Side-chain swaps in an antibody Fv against a bacterial serine protease

Target, a bacterial serine protease or one domain of it: MPHPPTAPPADDPPSDGPTANDEPAPGERGALCGTRGATPCGEGLQCIHPIEADCGATDRPGRCEPRPEACTQIYRPVCGCDGRTYGNECDAHMHGVSARREGEC

Starting Fv, numbered sequentially along each chain: VH: EVQLVESGGGLVQPGGSLRLSCAASGFILSNYAIHWVRQAPGKGLEWVASIDLVSGDTYYADSVKGRFTISADTSKNTAYLQMNSLRAEDTAVYYCARMDSGIPGLFDFVYWGQGTLVTVSS VL: DIQMTQSPSSLSASVGDRVTITCRASQSIGSALAWYQQKPGKAPKLLIYSASNLLSGVPSRFSGSRSGTDFTLTISSLQPEDFATYYCQQNYDYPRTFGEGTKVEIK

Every structure and outcome here reflects a model's prediction of the interface, not a laboratory measurement.

1. What does proline do in place of heavy-chain Met99, a CDR-H3 residue resting on the target's Gln73? The swap is predicted to boost binding, and this mutant becomes the current lead. Proline still rests on Gln73, while light-chain Ser31 gains a hydrogen bond to target Glu104 and heavy-chain Phe107 leaves target Asn88. The rigid ring may steady the loop without giving up methionine's contact.

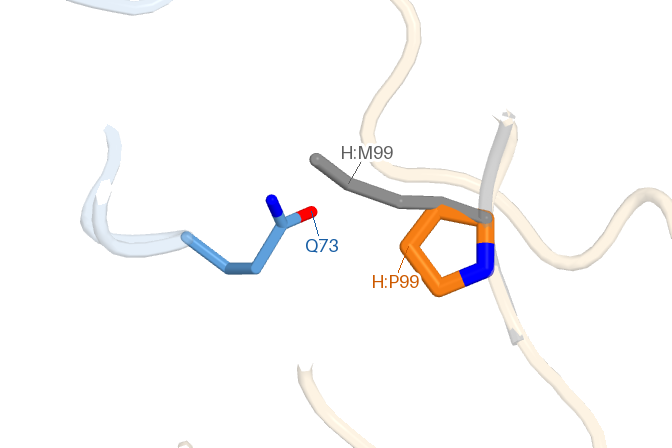
Proline in place of heavy-chain Met99 beside target Gln73, with the old side chain gray, the new one orange and the target blue. Here and below, any dashes link polar atoms that lie close in one sampled model; the discussion ignores those that don't recur across predictions.

2. What if glutamine replaces heavy-chain Pro99, against target Gln73, and asparagine replaces light-chain Gly30, which grazes target Glu104 from CDR-L1? The mutant ranks far worse than the current lead and cannot be placed reliably on the target. Proline and glycine both have unusual backbone preferences, so either swap could have reshaped a loop.

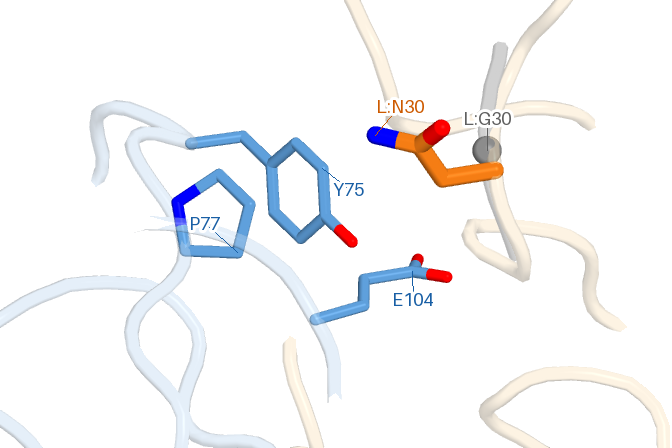
Asparagine in place of light-chain Gly30, with target Tyr75, Pro77 and Glu104.

3. How about proline in place of heavy-chain Val54 and lysine in place of light-chain Ser31? The CDR-H2 valine lies against target Cys71 and Thr72, and the serine hydrogen-bonds to target Glu104 through backbone and side chain. The modelled interaction gets much weaker, with no dependable binding arrangement. Proline may distort CDR-H2, or lysine, despite its complementary charge, may be too long to reproduce serine's bonding.

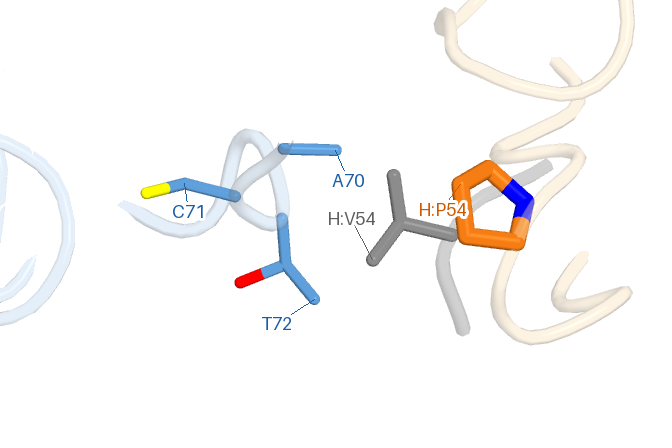
Proline in place of heavy-chain Val54, overlaid on the earlier pose, with target Ala70, Cys71 and Thr72.

4. What comes of glycine in place of light-chain Tyr92, which leans on target Tyr75 from CDR-L3? Predicted binding is about the same, and the current lead stays. Glycine hardly reaches Tyr75, which suggests that the binder's ring contributes little despite making contact.

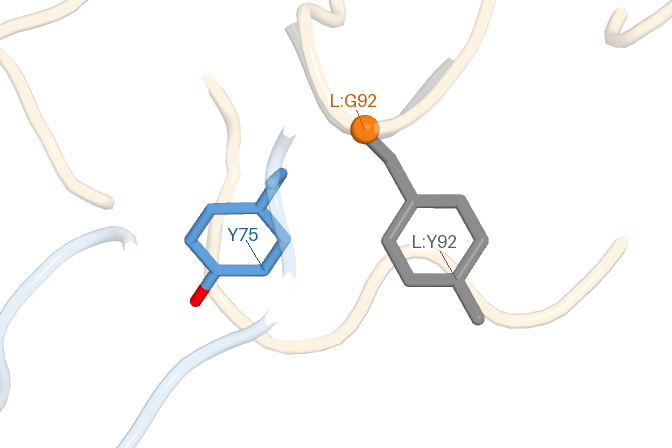
Glycine in place of light-chain Tyr92, with target Tyr75.

5. What happens with isoleucine in place of heavy-chain Leu106 and glycine in place of light-chain Ala32? The CDR-H3 leucine only brushes target Gln73, while the CDR-L1 alanine sits against target Tyr75. Together the swaps are predicted to weaken binding greatly, and the Fv's position becomes uncertain. Losing alanine's methyl group could be responsible, as could branching closer to the CDR-H3 backbone.

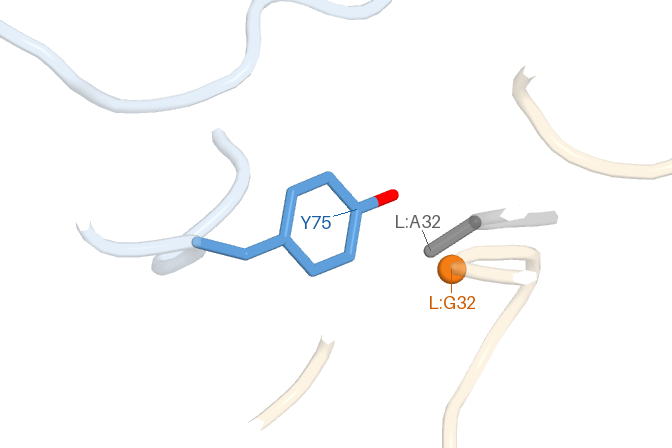
Glycine in place of light-chain Ala32, with target Tyr75.

6. How does the Fv fare with serine in place of heavy-chain Phe107 and phenylalanine in place of light-chain Arg96? The old CDR-H3 ring nestles among target Gln73, Tyr75, Gly87 and Asp91, and the CDR-L3 arginine hydrogen-bonds to the backbone of Gln73. This mutant ranks far worse, yielding no trustworthy complex. Serine probably leaves a hollow where the ring sat, though the light-chain swap may also contribute.

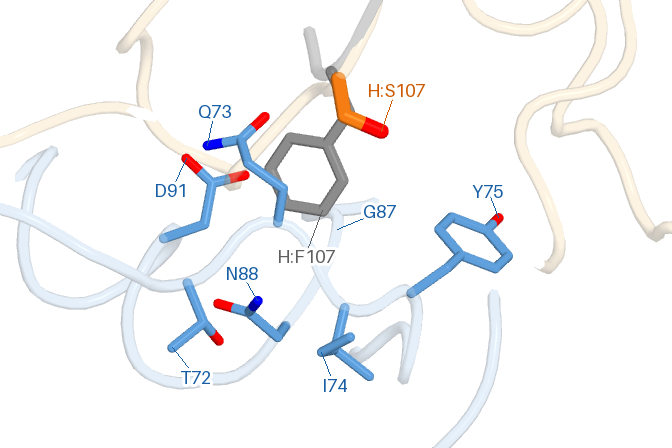
Serine in place of heavy-chain Phe107, overlaid on the earlier pose, with target Thr72, Gln73, Ile74, Tyr75, Gly87, Asn88 and Asp91.

7. What is the effect of lysine in place of heavy-chain Ser101, whose backbone hydrogen-bonds to target His95 from CDR-H3? It is predicted to diminish binding. Lysine keeps that bond, adds one to the backbone of target Glu69 and lies against target Met94, but heavy-chain Phe107 loses touch with target Asp91. The added contacts may not repay the cost of pinning down a long, charged side chain.

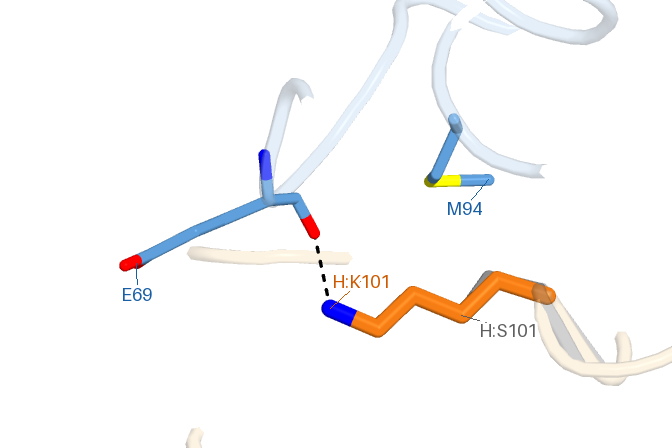
Lysine in place of heavy-chain Ser101, with target Glu69 and Met94.

8. What about phenylalanine in place of heavy-chain Pro104, with asparagine in place of light-chain Ile29? The CDR-H3 proline fits against target Tyr86 and His95, and the CDR-L1 isoleucine skims target Glu104. The modelled interaction gets weaker. Neither new residue holds a steady contact, and although some packing is gained elsewhere, the backbone bonds from heavy-chain Ser101 and Gly105 to target His95 and Asp91 disappear. That suggests a displaced CDR-H3 tip, without clearing the light-chain swap.

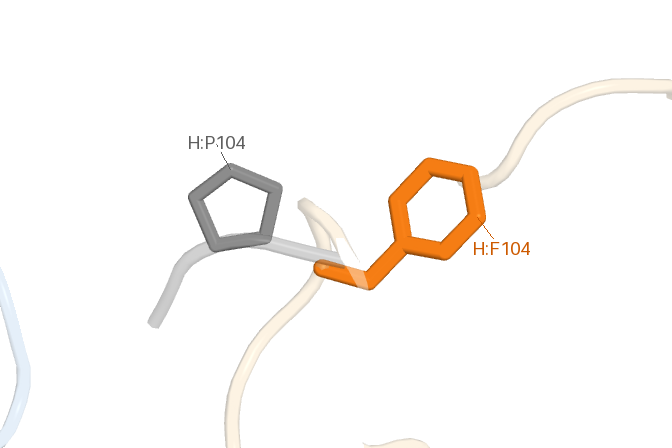
Phenylalanine in place of heavy-chain Pro104, with the old binder overlaid on the new pose and no target residue near enough to draw.

9. What follows from aspartate in place of heavy-chain Leu106 and tyrosine in place of light-chain Arg96? The leucine grazes target Gln73, and the arginine bonds to that residue's backbone. The pair is predicted to diminish binding sharply, leaving no reliable placement. Adding a negative charge at a hydrophobic position while removing a positive one may unsettle the loops.

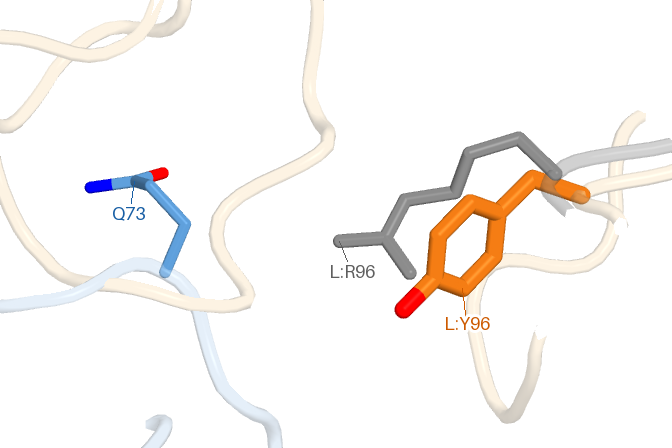
Tyrosine in place of light-chain Arg96, overlaid on the earlier pose, with target Gln73.

10. What if alanine replaces heavy-chain Gly102 in CDR-H3 and tryptophan replaces light-chain Asn91 in CDR-L3? The old residues only brush target His95 and Tyr75, respectively. The mutant ranks better and becomes the current lead. Alanine's backbone hydrogen-bonds to His95 and tryptophan presses on Tyr75, while heavy-chain Phe107 slips off target Asp91. A stiffer loop, a broad ring against the target's tyrosine, or both could account for the gain.

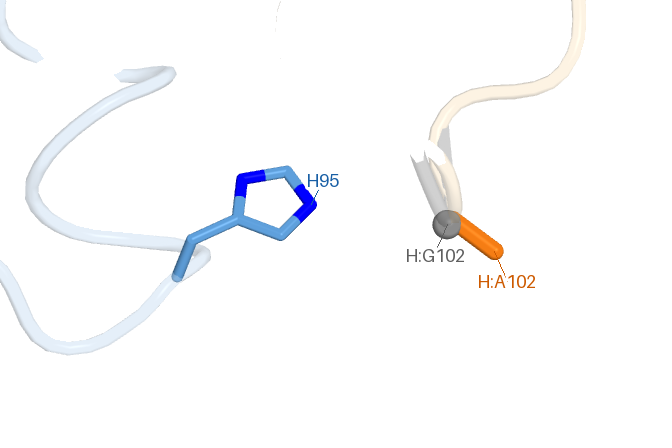
Alanine in place of heavy-chain Gly102, with target His95.

11. How does aspartate do in place of heavy-chain Ser55, which lightly touches target Thr72 from CDR-H2? The ranking is essentially unchanged, so the swap is not kept. Aspartate settles against Thr72 and heavy-chain Val54 reaches target Ala70, but heavy-chain Ala102 loses its bond to target His95. These shifts may cancel or simply matter little.

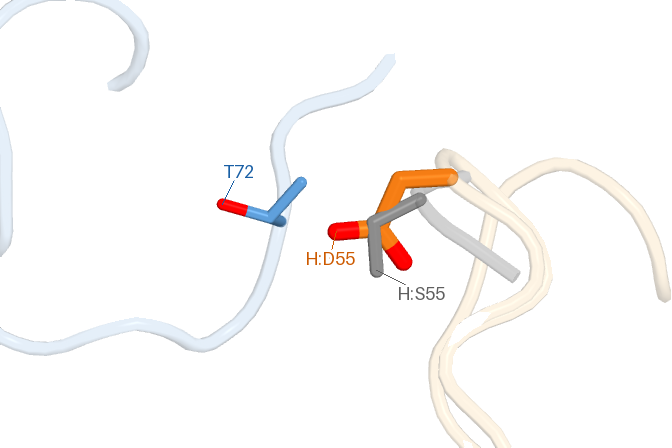
Aspartate in place of heavy-chain Ser55, with target Thr72.

12. What results from threonine in place of heavy-chain Ser101 and tyrosine in place of light-chain Arg96? The serine's backbone bonds to target His95, and the arginine bonds to the backbone of target Gln73. The swaps are predicted to strengthen binding, and both join the current lead. Threonine keeps the His95 bond, whereas tyrosine scarcely reaches Gln73. Heavy-chain Val54 gains target Ala70, and heavy-chain Ala102 loses its His95 bond. These contacts do not readily explain the gain. Tyrosine's acceptance here does point toward heavy-chain Asp106 as the problem in mutant 9, although the surrounding sequence differs.

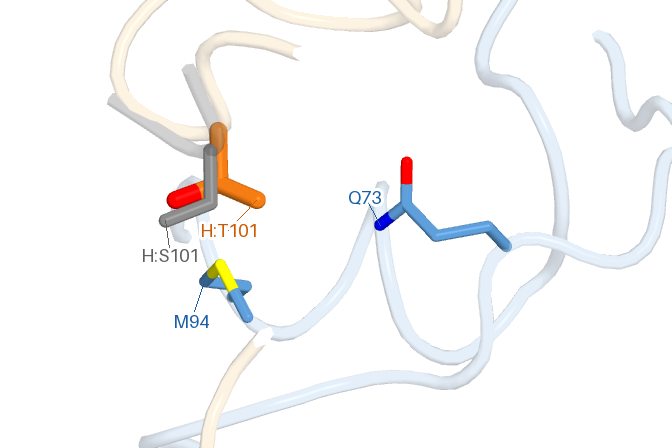
Threonine in place of heavy-chain Ser101, with target Gln73 and Met94.

13. What does lysine do in place of heavy-chain Phe107, now lying against target Gln73, Tyr75 and Gly87? The modelled interaction gets far weaker, and no convincing complex forms. Since this swap stands alone, it ties the loss to this position, where a flexible, charged chain is probably a poor substitute for a flat, nonpolar ring.

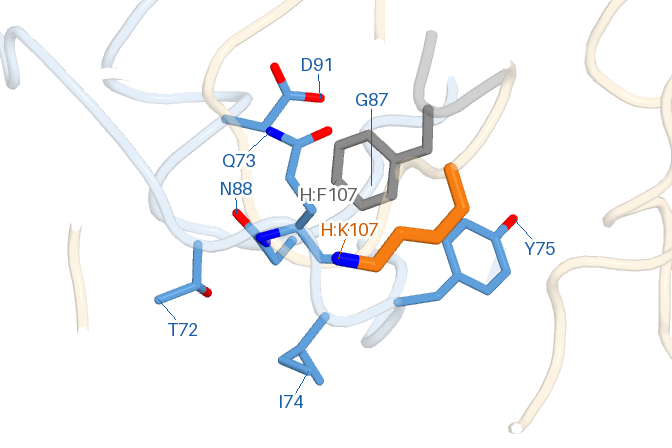
Lysine in place of heavy-chain Phe107, overlaid on the earlier pose, with target Thr72, Gln73, Ile74, Tyr75, Gly87, Asn88 and Asp91.

14. What if aspartate replaces heavy-chain Ala102 and arginine returns in place of light-chain Tyr96? The outgoing residues make only glancing contact with target His95 and Gln73, respectively. This mutant ranks worse. Arginine regains its bond to the Gln73 backbone, while aspartate stays at the fringe of His95. A charge without a firm partner may be costly, or tyrosine may support the loops better than arginine.

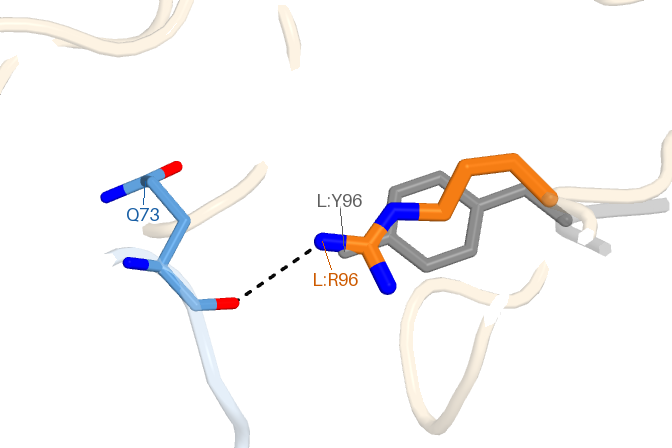
Arginine in place of light-chain Tyr96, with target Gln73.

15. How about isoleucine in place of heavy-chain Pro99 and leucine in place of heavy-chain Phe107? Both old residues rest on target Gln73, and the phenylalanine also meets target Tyr75 and Gly87. The combination is predicted to weaken binding greatly. The Fv shifts, leaving isoleucine just grazing Gln73 and leucine without a lasting contact. Heavy-chain Thr101 bonds to target Gln73 instead of His95, while heavy-chain Pro104 and Gly105 lose target Arg84 and Asp91, respectively. Hydrophobicity alone seems insufficient at one or both positions.

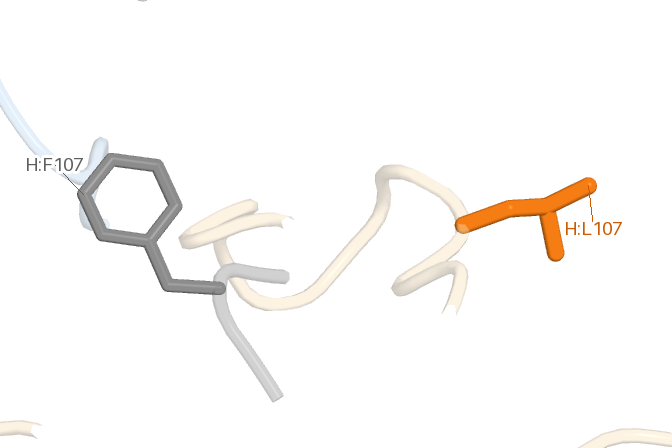
Leucine in place of heavy-chain Phe107, with the old binder overlaid on the new pose and no target residue near enough to draw.

16. What comes of asparagine in place of heavy-chain Asp52, a CDR-H2 residue that touches target Thr72 and hydrogen-bonds to the backbone of target Gln73? The mutant ranks far worse and has no dependable position on the target. The side chains are nearly the same size, so aspartate's charge, or its strength as a hydrogen-bond acceptor, is probably what matters.

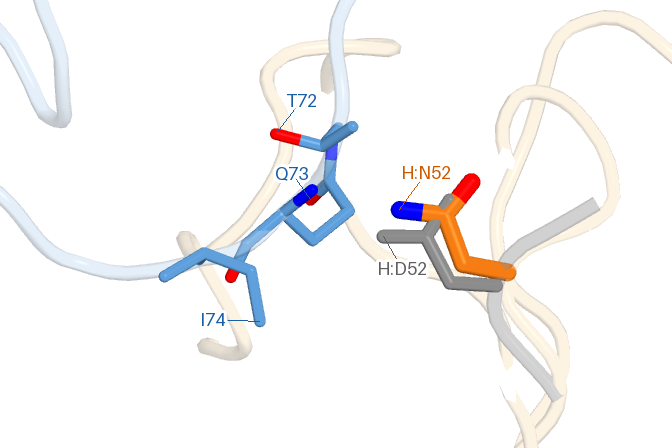
Asparagine in place of heavy-chain Asp52, overlaid on the earlier pose, with target Thr72, Gln73 and Ile74.

The best design overall is mutant 12, carrying heavy-chain Pro99, Thr101 and Ala102 with light-chain Trp91 and Tyr96. It ranks far better than the start, and its interface is predicted with moderate confidence.

Its sequence: VH: EVQLVESGGGLVQPGGSLRLSCAASGFILSNYAIHWVRQAPGKGLEWVASIDLVSGDTYYADSVKGRFTISADTSKNTAYLQMNSLRAEDTAVYYCARPDTAIPGLFDFVYWGQGTLVTVSS VL: DIQMTQSPSSLSASVGDRVTITCRASQSIGSALAWYQQKPGKAPKLLIYSASNLLSGVPSRFSGSRSGTDFTLTISSLQPEDFATYYCQQWYDYPYTFGEGTKVEIK

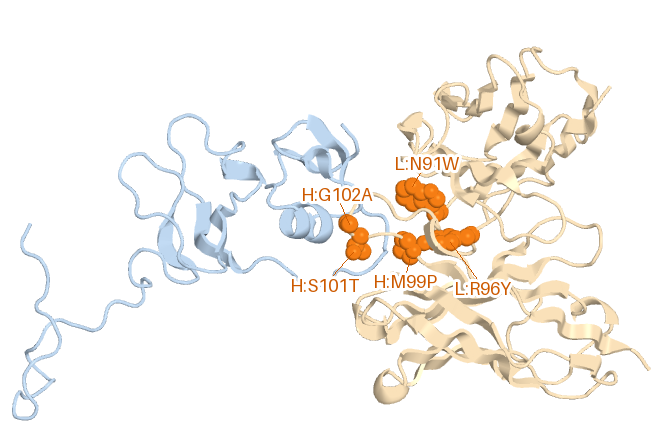
The whole final complex, with the target pale blue, the binder pale orange and side chains that differ from the start as orange spheres.

What does this target want from a binder? The predictions favor a close fit around its loop from Ala70 to Tyr75. On the heavy chain, that means a carboxylate at 52, proline at 99 and an aromatic ring at 107, each supported by a single swap, with Val54 alongside. They also favor compact, uncharged residues at the CDR-H3 tip, where Pro104 meets target Arg84, Tyr86 and His95, and the backbones of heavy-chain Thr101 and Gly105 bond to target His95 and Asp91. Light-chain Ala32 and Trp91 cover target Tyr75, while light-chain Ser31 and Arg66 hold target Glu104 through hydrogen bonds and a salt bridge, though none of these is tested alone.

Light-chain 92 and heavy-chain 55 appear tolerant. The predictions disfavor neutralizing heavy-chain Asp52, removing the ring of heavy-chain Phe107 and adding charge to CDR-H3 at 101 or 107, and possibly at 102 or 106. Extra contacts alone do not ensure stronger predicted binding.